The target is an Smr domain-containing protein from Acholeplasma.

Target sequence: MIRVIDVHDMDLFESTKLIRSLIEEKSKGILVIIHGYGSTSNQFKKLTEIRNIGRSRVKKGQLVISISGPELNDPLHRIKFTSDELSKLNSYIVNSGVTIMKK

Starting nanobody, numbered sequentially along the chain: QVQLVESGGGVVQPGRSLRLSCAASGFIGDIIRPGWYRQAPGKQRELVASIITKVGITNYADSVKGRFTISRDNSKNTMYLQMNSLKPEDTAVYYCATKQWGEVEAKRYWGQGTQVTVSS

Predicted complex (target, then binder):
């Protein structure tokens, strides 16, 4: 299951607390987090922290993979997804303001 | 179909209180971030208050902290904004809005708005 979450208008605390809670659910699936490029310093902190959460949770074994939209172009990342998942995710390849997390 | 319907607006004197209601219907799946926005004449729409339902975090605009309280009644699928100590600068059209999970894209929904006027 793919869930798309737009956190553009959430502050750092709101968005990160929500994302950690979603990762900690026992259900499997993909989270697509739309957070933007960080055109302001506050937005850049949000992008950075979401990417850090993703990397940390992969190391903890709670996520299979955590990548930006463009990183889905890498063949080594694509093998982590089914063909059905990829058909739904391919449109995010052009969007650097997105983080894709697979549980 | 998804509907958000505001009520409770009106004209009141400074220092008085109003309670806005937002009844939600037609939603499939979890409501993520119900909240209140307002737009005064000649100004951009701004967030007033919101709740992140899954984690219970509330957020308020600085201008309303300590005066306004957002709350929900899940059994009635209704959100409220208690507005105390109203000031003329609170005059605006108030909108309820929320986000919902989308399988391919995120979804955001808006109500029609309710007018709040604070004047003597």
């Amino acid at each position: 299951m793919i869930r798309v979450i737009d956190v553009h208008d959430m502050d750092l605390f709101e968005s990160t607390k929500l994302i950690r809670s979603l990762i900690e659910e026992k259900s499997k699936g993909i989270l697509v987090i739309i957070h933007g490029y960080g055109s302001t310093s506050n937005q850049f902190k949000k992008l950075t922290e979401i990417r850090n959460i993703g990397r940390s949770r992969v190391k903890k074994g709670q996520l299979v993979i955590s990548i930006s939209g463009p990183e889905l172009n890498d063949p080594l990342h694509r093998i982590k997804f089914t063909s059905d998942e990829l058909s739904k995710l391919n449109s995010y390849i052009v969007n650097s303001g997105v983080t894709i997390m697979k549980k | 179909q998804v509907q958000l319907v505001e009520s409770g607006g009106g004209v009141v004197q400074p220092g008085r209180s109003l309670r806005l209601s937002c009844a939600a219907s037609g939603f499939i799946g979890d409501i993520i971030r119900p909240g209140w926005y307002r737009q005064a004449p000649g100004k951009q729409r701004e967030l007033v208050a919101s709740i992140i339902t899954k984690v219970g975090i509330t957020n308020y605009a600085d201008s309303v902290k300590g005066r306004f309280t957002i709350s929900r009644d899940n059994s009635k699928n209704t959100m409220y904004l208690q507005m105390n100590s109203l000031k003329p600068e609170d005059t605006a059209v108030y909108y309820c809005a929320t986000k919902q999970w989308g399988e391919v894209e995120a979804k955001r929904y808006w109500g029609q708005g309710t007018q709040v006027t604070v004047s003597s």

All structures and outcomes here are computed predictions, with no experiment behind them.

Does R to E at position 33 weaken the binder's interaction with the target? Yes, the predicted interaction weakens, so the start remains the running best. In CDR1, R33 forms salt bridges with target D9 and E14, hydrogen-bonds to the D9 backbone and rests against M10. With E33 the binder cannot be placed reliably, plausibly because this acidic patch repels another acid.

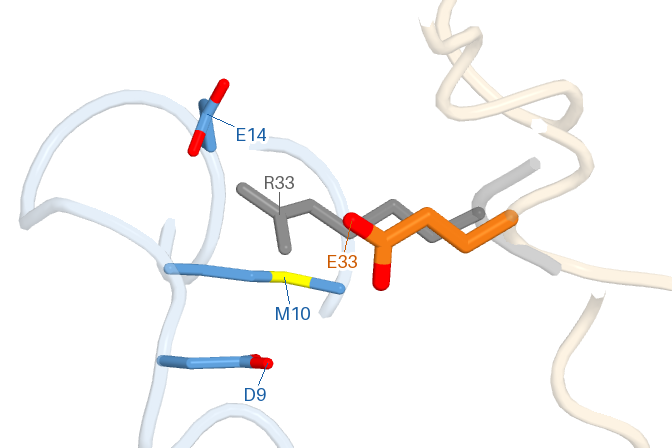
R (gray) to E (orange) at position 33, with target D9, M10 and E14 (blue). In every panel, a dashed line is a polar contact in that particular model; the text goes by what most predictions agree on, which may be fewer bonds.

Is binding preserved with D to N at position 30? It is preserved and greatly improved in the prediction, and this variant becomes the running best. Neither residue makes steady target contact from this CDR1 position, although binder W101 trades target L22 for M1. Removing a negative charge may help near an acidic surface, but the contacts do not establish why.

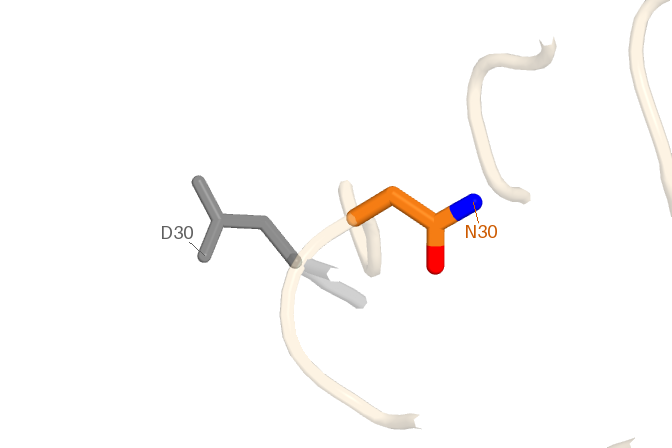
D to N at position 30, with no target residue close enough to draw.

What is the net effect of I to V at position 52? A net gain in predicted binding, and the replacement is carried forward. In CDR2, I52 touches target M10, E14 and L18, while the shorter V keeps only the helical E14 and L18. Binder R33 also loses its salt bridge to target D9. These losses do not explain the gain; perhaps V fits the helix more comfortably.

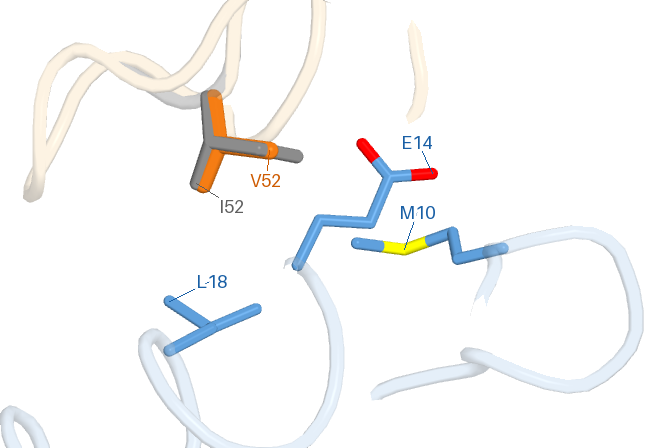
I to V at position 52, with target M10, E14 and L18.

With P to M at position 34, would you call the binder stronger or weaker? Stronger, as modelled, and M34 joins the running best. Neither side chain holds a target contact, so this CDR1 effect is probably indirect. Among other shifts, binder S50 gains a hydrogen bond to target E14, while binder V104 loses its backbone bond to target Y92.

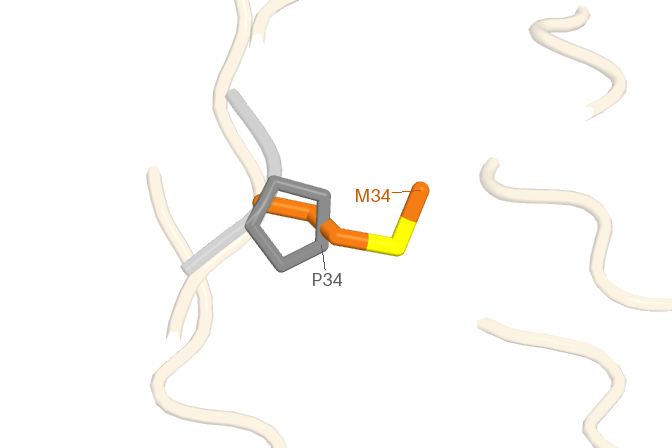
P to M at position 34, with no target residue close enough to draw.

For K to G at position 54, which way does binding move, if at all? Sharply downward in the prediction, so K54 stays. This CDR2 lysine lies along target helix residues S21 and L22 and pairs its charge with E25. Glycine can supply neither packing nor charge, which probably explains why the variant has no dependable placement.

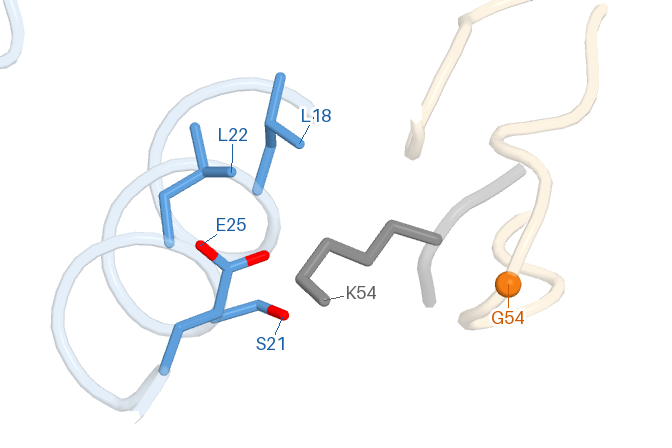
K to G at position 54, laid onto the earlier design's pose, with target L18, S21, L22 and E25.

Weaker or stronger: the binder with W to Y at position 101? Weaker by prediction, and W101 is retained. In CDR3, tryptophan covers target M1 and strand residue R3, whereas tyrosine reaches only R3. The larger ring seems better suited to spanning this end of the target.

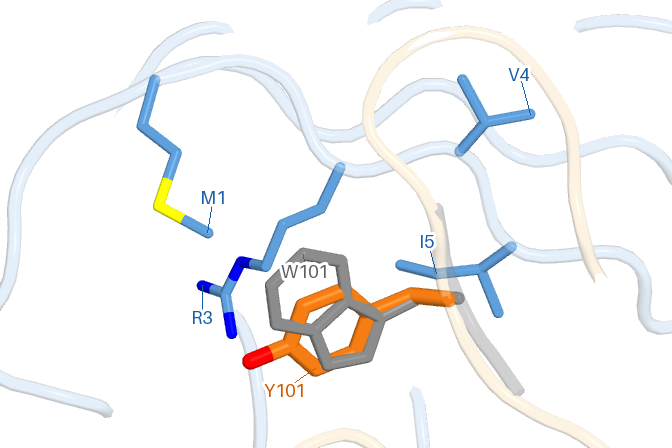
W to Y at position 101, with target M1, R3, V4 and I5.

Does R to T at position 33 weaken the interaction? No, the modelled interaction is essentially unaffected, and the running best keeps R33. Threonine still touches target M10 but gives up the salt bridge to E14. That bridge therefore looks dispensable, suggesting that the earlier E replacement suffered mainly from its negative charge.

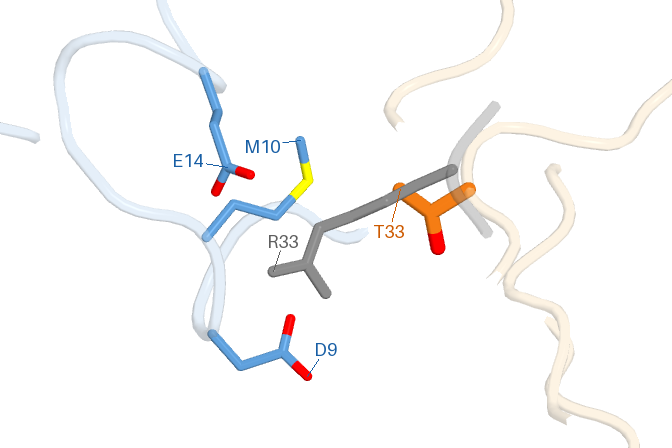
R to T at position 33, with target D9, M10 and E14.

Is binding preserved with R to K at position 108? Yes, predicted binding is essentially preserved, and R108 stays. Both side chains form a salt bridge from CDR3 to target loop residue D9, so either positive group appears to serve.

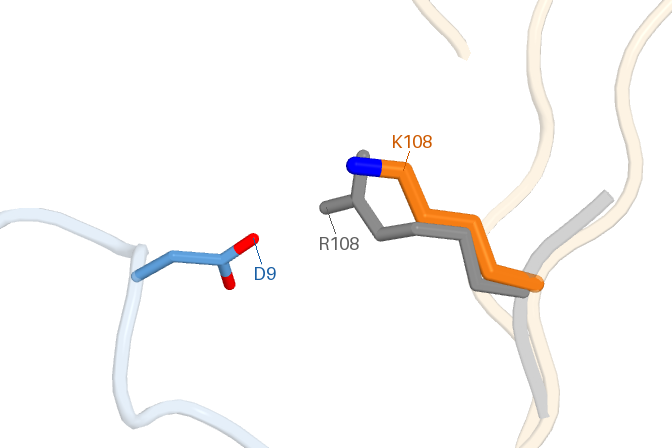
R to K at position 108, with target D9.

What is the net effect of S to L at position 50? A net loss in computed binding, so S50 remains. This CDR2 serine hydrogen-bonds to target E14. Leucine merely presses against E14, and binder N59 loses its packing there. A bulky nonpolar group probably sits poorly beside the carboxylate.

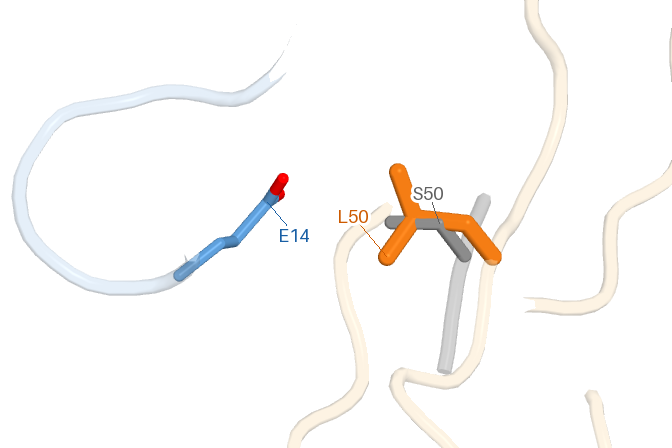
S to L at position 50, with target E14.

Would K to V at position 99 make a stronger or weaker binder? A weaker one, as predicted by the model, and K99 is kept. From CDR3, lysine hydrogen-bonds to the target D6 backbone, forms a salt bridge with D9 and leans on M10. Valine only grazes D6, apparently lacking the reach and charge this site needs.

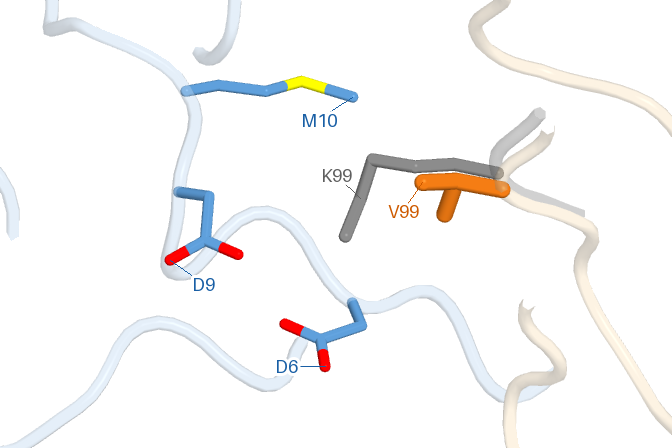
K to V at position 99, with target D6, D9 and M10.

For A to Y at position 106, what is the direction of any change? Downward: expected binding deteriorates, and A106 stays. This CDR3 alanine sits against target strand residues V4 and D6. Tyrosine keeps D6 but exchanges V4 for target I34, while binder K99 gains a salt bridge to target D6. Despite the new contacts, the ring may be too large to sit snugly against the strand.

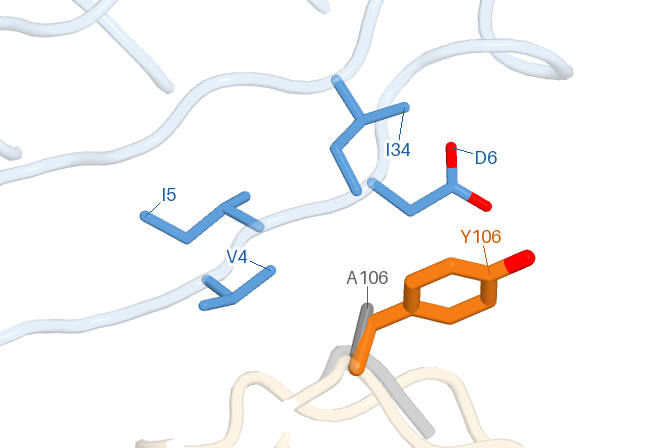
A to Y at position 106, with target V4, I5, D6 and I34.

Weaker or stronger: the binder with N to K at position 59? Neither, in the prediction, so N59 remains. In CDR2, asparagine hydrogen-bonds to target D11 and touches E14, while lysine forms a salt bridge with D11 alone. The exchange appears roughly even.

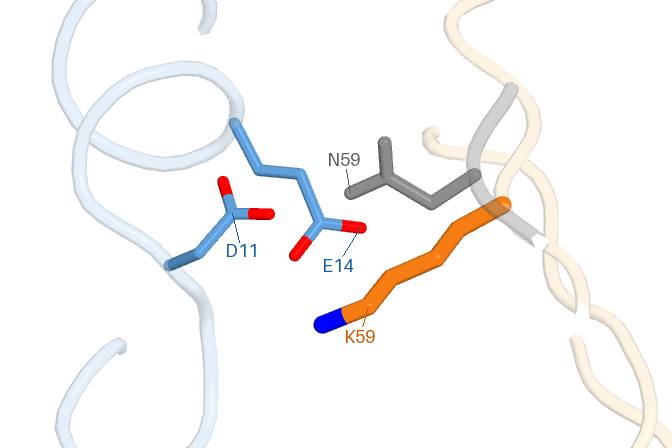
N to K at position 59, with target D11 and E14.

Does S to D at position 50 weaken the interaction? Yes, it greatly weakens the predicted interaction, and S50 is retained. A hydrogen-bond donor to target E14 gives way to a negative charge close beside it, and binder N59 loses its contacts with target D11 and E14. Repulsion would explain why D fares worse than the uncharged L.

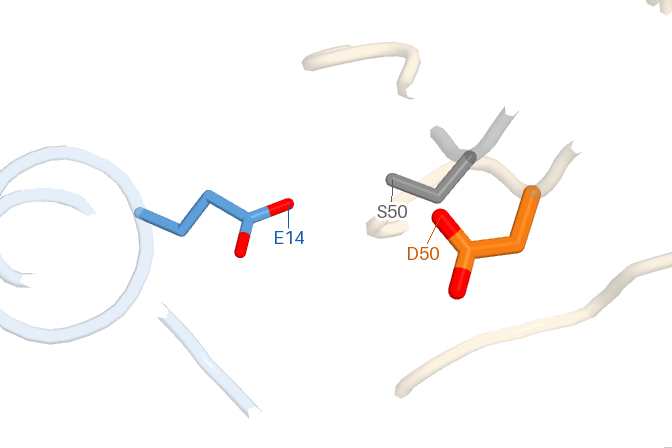
S to D at position 50, with target E14.

Is binding preserved with G to L at position 102? No, modelled binding is greatly reduced, so G102 stays. Both residues make the same backbone-to-backbone hydrogen bond from CDR3 to target strand residue V4. Elsewhere, binder K99 leaves target M10 and binder E103 gains a salt bridge to target K88. These shifts hardly explain so large a loss; the loop may need glycine's flexibility or small size.

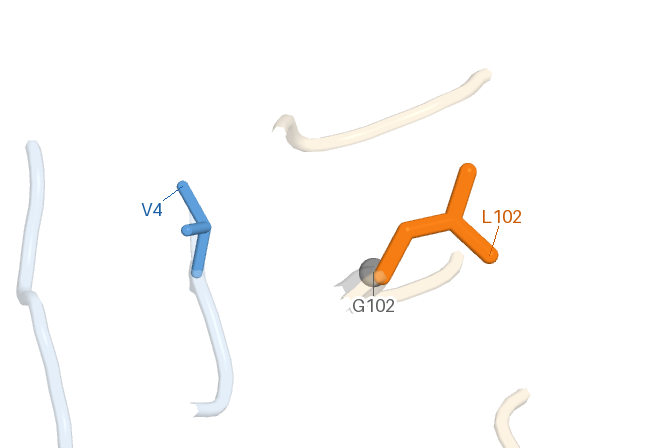
G to L at position 102, with target V4.

What is the net effect of R to Y at position 108? Essentially none on predicted binding, and the running best is unchanged. Tyrosine gives up the salt bridge to target D9 but touches and hydrogen-bonds to D6. Binder R33 picks up a bridge to target D9, which may help compensate.

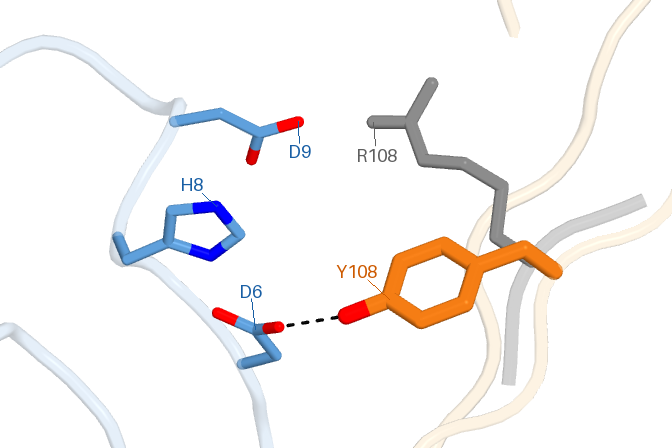
R to Y at position 108, with target D6, H8 and D9.

With T to P at position 53, would you call the binder stronger or weaker? Stronger by prediction, and this variant becomes the running best. Neither residue steadily touches the target. Binder I57 gains contact with target E14 and binder W101 with target I5, while binder S50 loses its hydrogen bond to E14 and binder N59 its packing there. Proline may stiffen CDR2 in a useful shape.

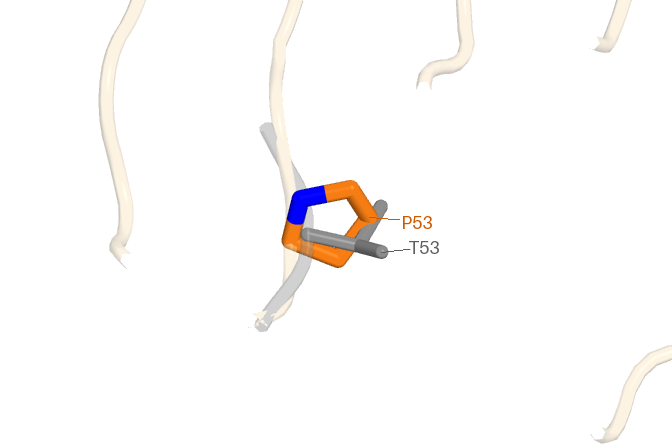
T to P at position 53, with no target residue close enough to draw.

The best design overall carries D to N at position 30, P to M at position 34, I to V at position 52 and T to P at position 53. Its predicted binding is far better than the start's, and its interface is modelled with confidence.

Final sequence: QVQLVESGGGVVQPGRSLRLSCAASGFIGNIIRMGWYRQAPGKQRELVASIVPKVGITNYADSVKGRFTISRDNSKNTMYLQMNSLKPEDTAVYYCATKQWGEVEAKRYWGQGTQVTVSS

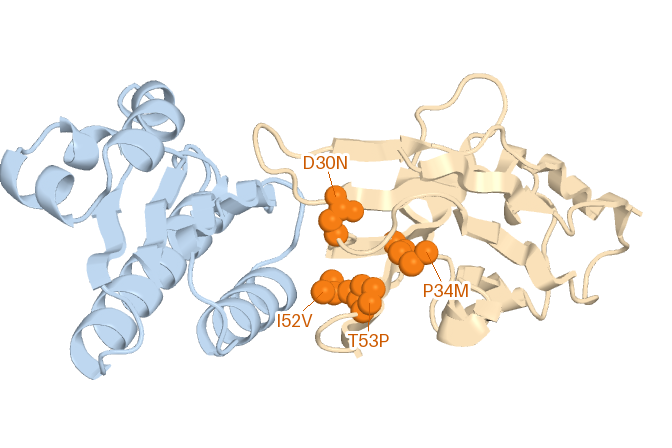
The final complex, with the target pale blue, the binder pale orange and side chains that differ from the start as orange spheres.

Against this target, the predictions favor long, positive side chains at binder positions 54 and 99, reaching target E25 and D9 while packing along the way. At the target's first strand, they favor a broad ring at binder position 101, glycine at 102 and a small residue at 106. Against the helix, they prefer a compact hydrophobic residue at binder position 52 and a small, neutral, polar one at 50, with N30, M34 and P53 apparently helping indirectly.

Binder positions 33, 59 and 108 tolerate some change in how they meet the acidic surface. The predictions disfavor acids at 33 or 50, added bulk at 50, 102 or 106, and smaller side chains at 54, 99 or 101.